# Designing a minibinder against a ribonuclease P protein

The binder covers a surface of the Sutterellaceae ribonuclease P protein component made of helices, strands and loops, where lysines and arginines surround several hydrophobic side chains. Every structure here is computed, and every change in binding is a prediction rather than a measurement.

The target sequence is: MTPGPGANKFPKSARILKSEDFGSVLRAQGPGSIRLGRDSVSVCAQAHKQTGLVRFGFTVGKKNVRRSVDRALVKRVMRECAREALPRMRDVCDKQGLGLDISLRYRTPLLVRNEVTVAQAKENVRRSTELAIAALFKRLKTIKLDTEVNP

The starting binder, 72 residues long, is: SEEDLNDAKADAKEGAESGTLTAAFVREEGREHGPRFLKVLRRLFDYFKSIGNEAAAEAIREAIRIVERMLQ

Each trial makes two substitutions in the reference, the best design so far, which at first is the starting binder. Substitutions always refer to the binder.

## Helix 1 and the neighbouring helices

Trial 1 makes L5F in helix 1 and E28V in helix 2. L5 grazes target S19, and E28 forms a salt bridge with target K62. What is the expected effect on binding?

Result: Expected to diminish it. The variant has no reliable bound pose. Valine cannot form a salt bridge and phenylalanine adds bulk, but neither can be singled out.

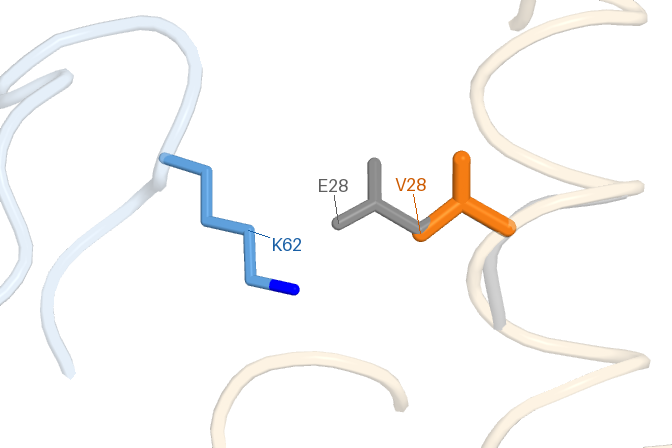
E28V overlaid on the reference pose near target K62, with the old side chain gray, the new one orange and target residues blue. Dashes in these pictures mark polar contacts in a single prediction; the description keeps to bonds found in a majority of the models.

Trial 2 makes E14K in helix 1, along with E28D. E14 pairs with target R105, and E28 with target K62. Is this predicted to strengthen binding?

Result: No, it probably weakens it. No dependable pose emerges. A lysine facing an arginine plausibly turns attraction into repulsion.

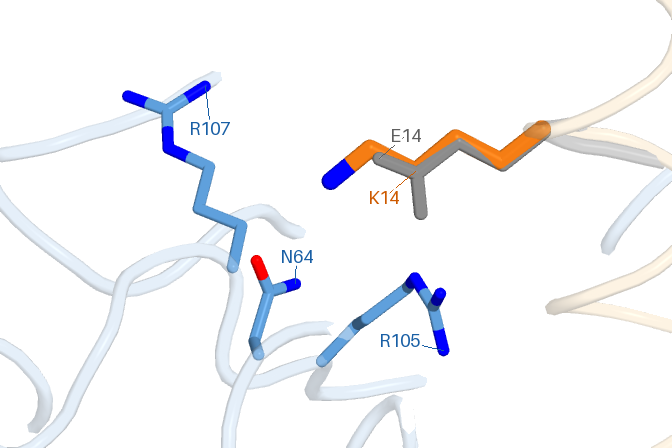
E14K overlaid on the reference pose near target N64, R105 and R107.

Trial 3 makes K9R and D11K in helix 1. K9 hydrogen-bonds to target S19 and rests against G23 and L26, while D11 pairs with target R105. Would you regret ordering this variant?

Result: Probably, as predicted binding gets worse. The pose is uncertain, but another positive charge facing target R105 is a reasonable suspect.

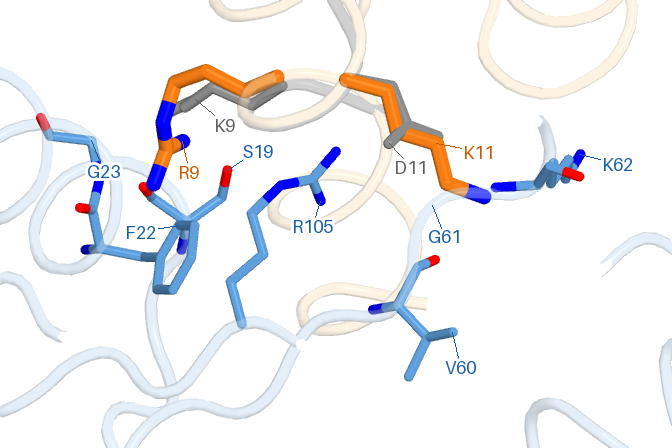
K9R and D11K overlaid on the reference pose near target S19, G23 and R105.

Trial 4 makes E29L in helix 2 and R43Q in helix 3. E29 pairs with target K62. R43 pairs with target E20 but also lies near the like-charged R27. How well is the binder expected to bind afterwards?

Result: Probably less well, with no convincing pose. Giving up two salt bridges at once may be the cost.

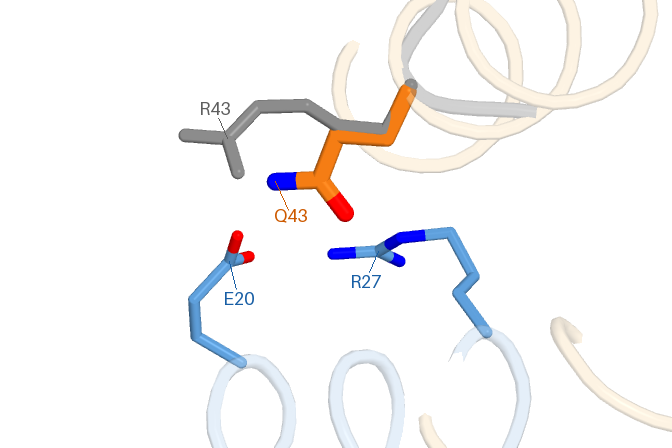
R43Q overlaid on the reference pose near target E20 and R27.

Trial 5 makes E28Q and R43M, replacing the partners of target K62 and E20. By your best estimate, does this strengthen, weaken or preserve predicted binding?

Result: Weakens it, by this estimate. No pose is trustworthy. Again, two charge pairs give way to neutral side chains, which may offer little in exchange.

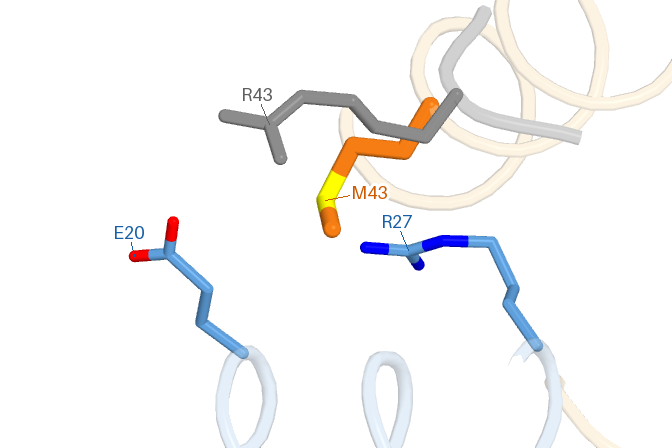
R43M near target E20 and R27.

Trial 6 makes A10P in helix 1 and Y47R in helix 3. A10 nestles against target T59 and R105, and Y47 lies against target R27. Does this help or harm?

Result: It harms predicted binding, and the pose is unresolved. Either substitution could be responsible, since proline disrupts helices and arginine would face another arginine.

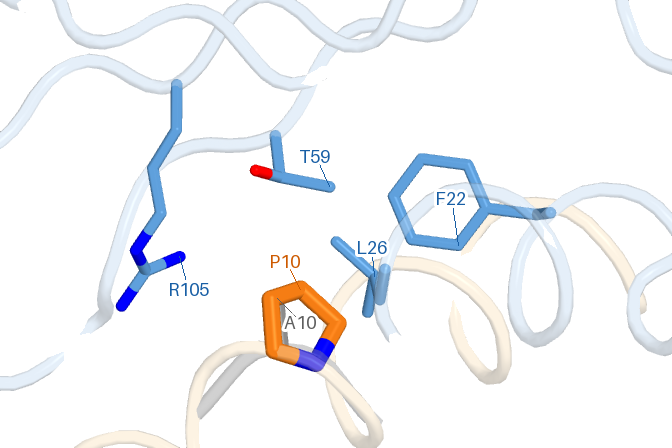
A10P overlaid on the reference pose near target F22, L26, T59 and R105.

Trial 7 makes E2R and D11S in helix 1. E2 hydrogen-bonds to the backbone of target S19, and D11 pairs with target R105. What effect should we expect?

Result: Binding is expected to diminish. No reliable pose is found. Removing two acids and adding a base probably suits this positive surface poorly.

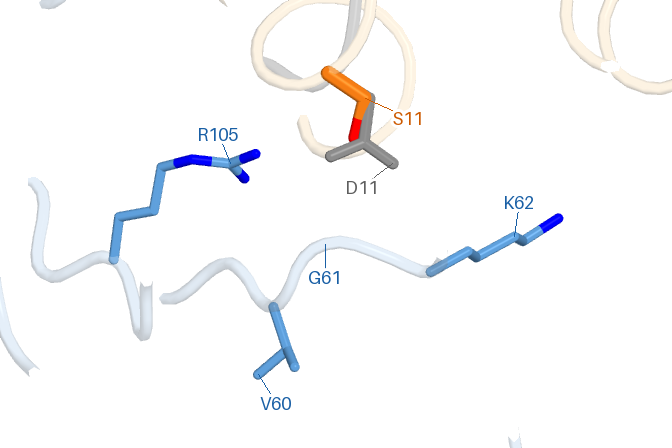
D11S overlaid on the reference pose near target V60, G61, K62 and R105.

Trial 8 makes A10Y and E29W. A10 sits against target T59 and R105, and E29 pairs with target K62. Is predicted binding likely to improve?

Result: No, it is expected to weaken. The binder's placement is uncertain, though tyrosine may be too large for the space alanine occupies.

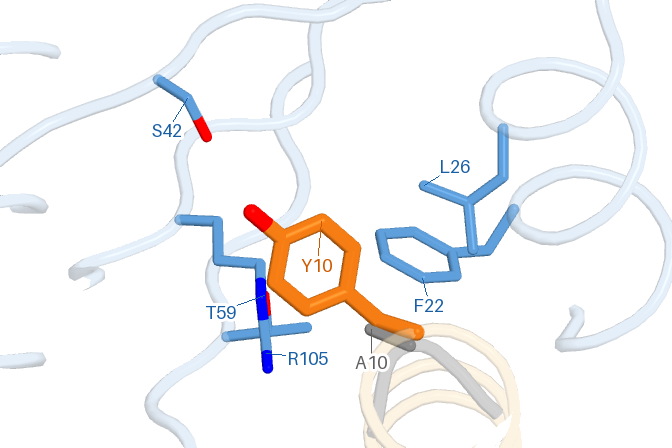
A10Y overlaid on the reference pose near target F22, L26, T59 and R105.

Trial 9 makes K9Y and A12F in helix 1. K9 touches target S19, G23 and L26, while A12 has no lasting target contact. Would ordering this one be a mistake?

Result: Probably, since modelled binding gets worse. Without a dependable pose, contacts cannot tell us which ring causes trouble.

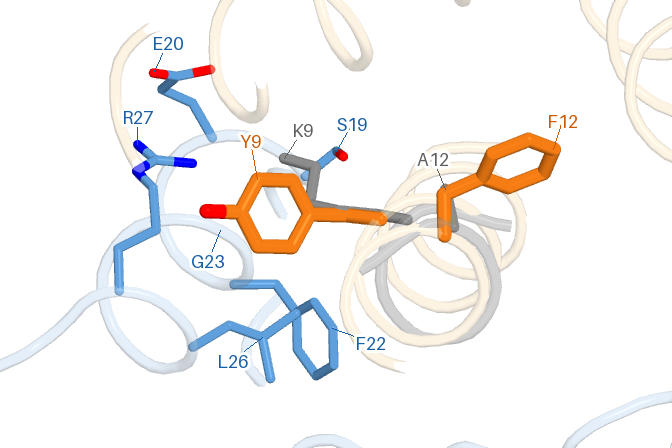
K9Y and A12F overlaid on the reference pose near target S19, F22, G23, L26 and R27.

Trial 10 makes E14V and, in a binder loop, T20R. E14 pairs with target R105, and T20 hydrogen-bonds to target K63. How well is this variant predicted to bind?

Result: Probably less well. It has no credible pose. Losing an acid and placing arginine beside a lysine may both worsen the charge match.

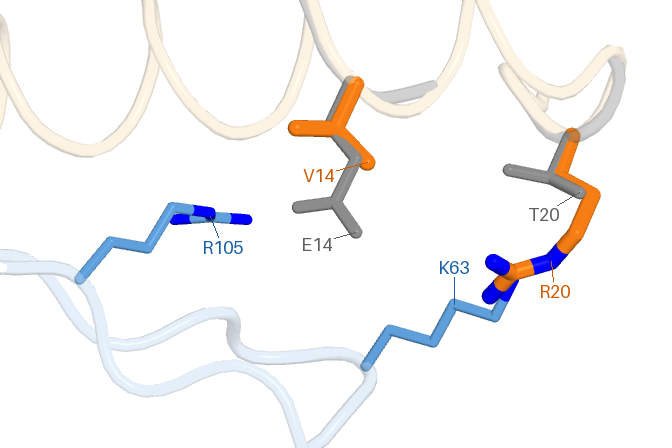
T20R and E14V overlaid on the reference pose near target K63 and R105.

## Helix 1 along the target surface

Trial 11 makes N6H and K9Y. N6 hydrogen-bonds to target S19 and leans on F22, while K9 touches target S19, G23 and L26. What is your estimate for this pair?

Result: It greatly strengthens predicted binding, and the variant becomes the reference. H6 hydrogen-bonds to the backbone of target L17 and rests on L17 and F22. Y9 covers target F22 and G23 and hydrogen-bonds to R27. Binder R43 also settles against target E20.

The rings plausibly cover hydrophobic surface while still offering hydrogen bonds. K9Y also appears in trial 9 with the opposite outcome, so its partner substitution matters, and tyrosine alone cannot take the credit.

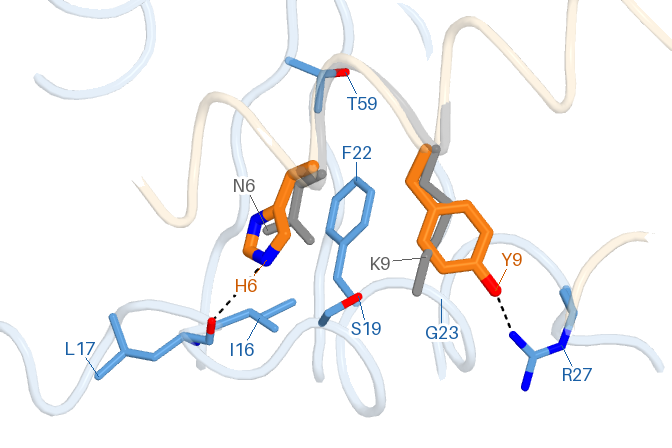
K9Y and N6H near target L17, S19, F22, G23 and R27.

Trial 12 makes E3Y and K13M in helix 1. E3 pairs with target R15 and R79. K13 rests on target L26, near the like-charged R35. Does this help or harm?

Result: It helps predicted binding, and both substitutions join the reference. Y3 lies against target R15 and L17, and M13 against target L26 and R27. Better nonpolar contact and relief of repulsion may together outweigh the lost salt bridges.

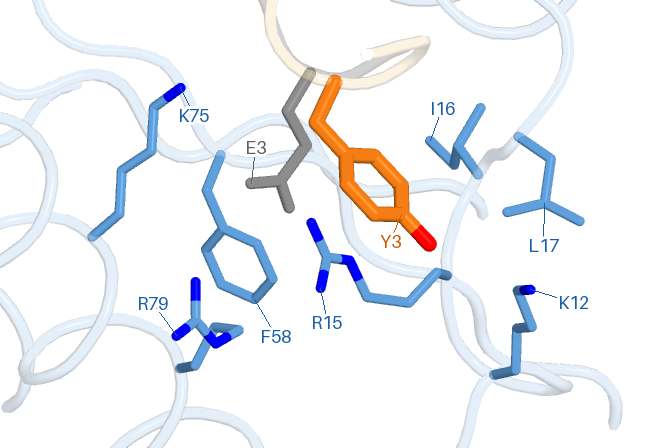
E3Y near target R15, L17 and R79.

Trial 13 makes A10I and E14Y. A10 touches target T59 and R105, and E14 now pairs with both R105 and R107 of the target. What is the expected effect?

Result: Binding is expected to diminish sharply. I10 keeps alanine's contacts and adds target L26, but Y14 merely rests on target R105. Binder D11 also loses its salt bridge to that arginine. The extra packing apparently cannot replace these charge pairs.

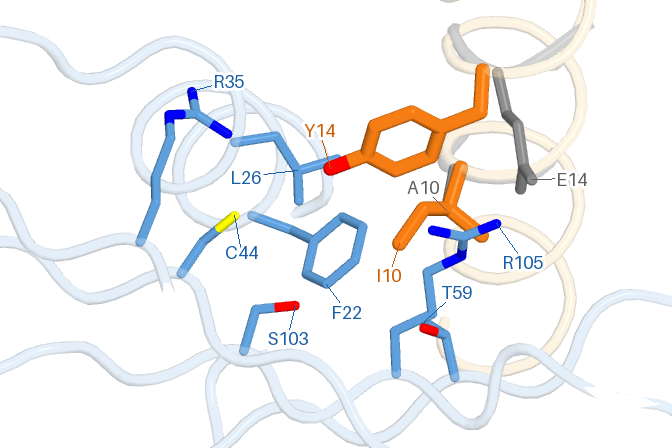
A10I and E14Y near target L26, T59 and R105.

Trial 14 makes Y9Q and E28M. Y9 lies over target S19, F22 and G23 and hydrogen-bonds to R27, while E28 pairs with target K62. Is modelled binding likely to strengthen?

Result: No, this is probably neutral, and the reference stays. Q9 keeps the bond to target R27, adds one to the S19 backbone and touches L26. Binder H6 shifts its backbone bond from target L17 to I16, and M28 only brushes target K62. Neither the ring at position 9 nor the acid at 28 seems essential here.

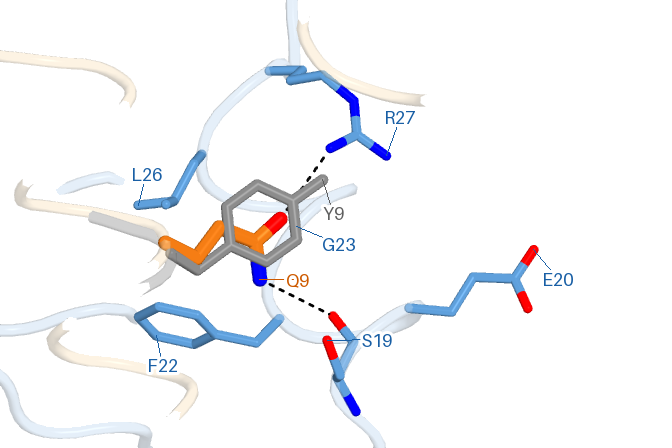
Y9Q near target S19, F22, G23, L26 and R27.

Trial 15 makes D7A and A10V in helix 1. D7 touches target T59, hydrogen-bonds to the V60 backbone and pairs with K75. A10 sits against target T59 and R105. Would you regret this order?

Result: Probably, as predicted binding gets far worse. No reliable pose remains. Alanine cannot supply aspartate's polar contacts, and valine may crowd a tight site.

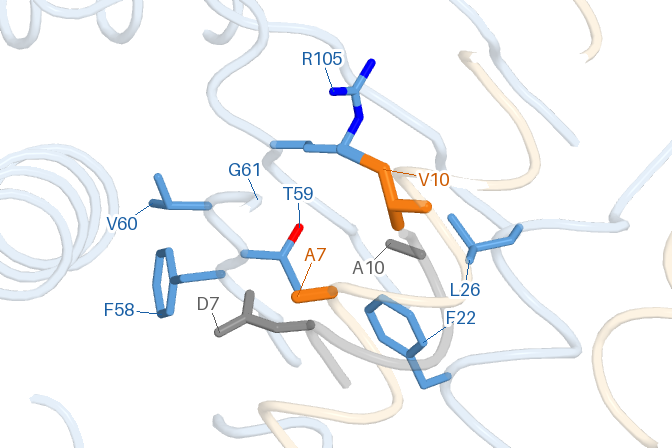
A10V and D7A overlaid on the reference pose near target T59, V60 and R105.

## Charged residues around the interface

Trial 16 makes E29Q and R43E. E29 pairs with target K62, while R43 rests against and pairs with target E20. How well is the binder expected to bind now?

Result: Probably better, and both substitutions enter the reference. Q29 hardly reaches target K62, but E43 forms a salt bridge with target R27. The charge reversal plausibly turns a repulsive neighbour into a partner, which the neutral replacements in trials 4 and 5 could not do. Its contribution is not isolated, however.

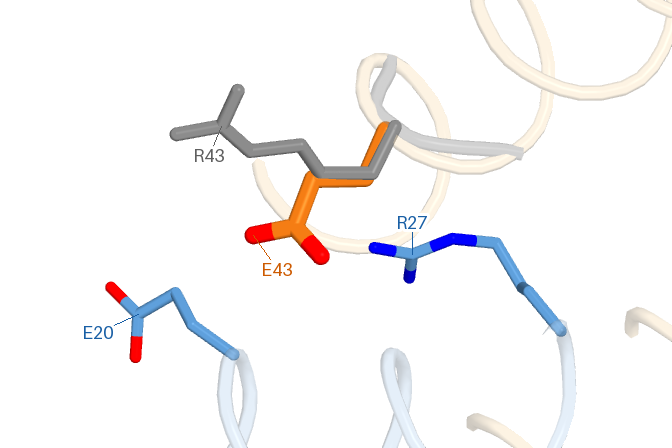
R43E near target E20 and R27.

Trial 17 makes Y3D and E14D. Y3 lies against target R15 and L17, and E14 pairs with target R105 and R107. Do you estimate that predicted binding is strengthened, weakened or preserved?

Result: Weakened, by this estimate. D14 keeps both salt bridges. D3 pairs with target R15 but gives up the packing on L17, and binder L5 loses touch with target S19. Lost packing is the likelier explanation, although the shorter acid at position 14 could contribute.

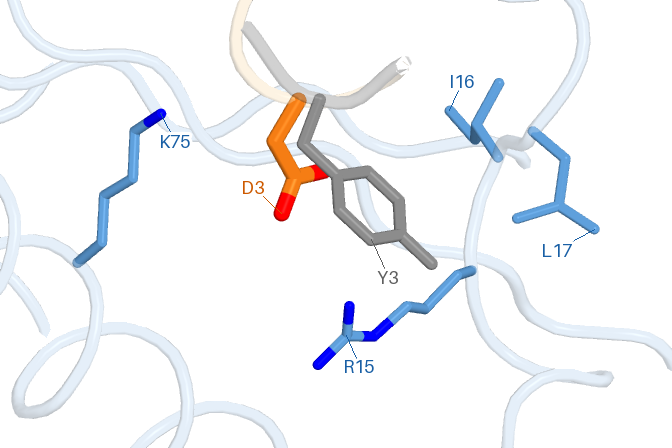
Y3D near target R15, I16, L17 and K75.

## The whole interface

The best design comes from trial 16 and carries E3Y, N6H, K9Y, K13M, E29Q and R43E. It is predicted to bind far better than the starting binder, with a confidently modelled interface.

Its sequence is: SEYDLHDAYADAMEGAESGTLTAAFVREQGREHGPRFLKVLRELFDYFKSIGNEAAAEAIREAIRIVERMLQ

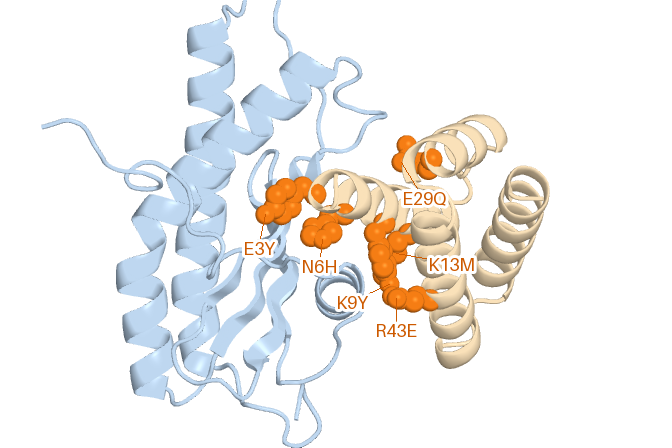
The final complex, with the target pale blue, the binder pale orange and side chains that differ from the start as orange spheres.

The predictions favor an interface carried mainly by helix 1. Binder Y3, H6, Y9 and M13 cover the target's L17, F22 and L26 with rings and nonpolar side chains. Position 9 also hydrogen-bonds to target R27, a role glutamine appears able to fill. Position 10 seems to need a small side chain, since every variant replacing its alanine fares worse.

Acids are favored at binder position 7, facing target K75, at 11 and 14, facing R105 and R107, and at 43, facing R27 alongside binder Y47. The acids at 28 and 29 each appear more dispensable.

Because substitutions come in pairs, these single-position preferences are inferences. Overall, the predictions argue against bulk or proline at position 10, removing the acids at 7, 11 and 14, and aiming positive charges at the target's arginines and lysines.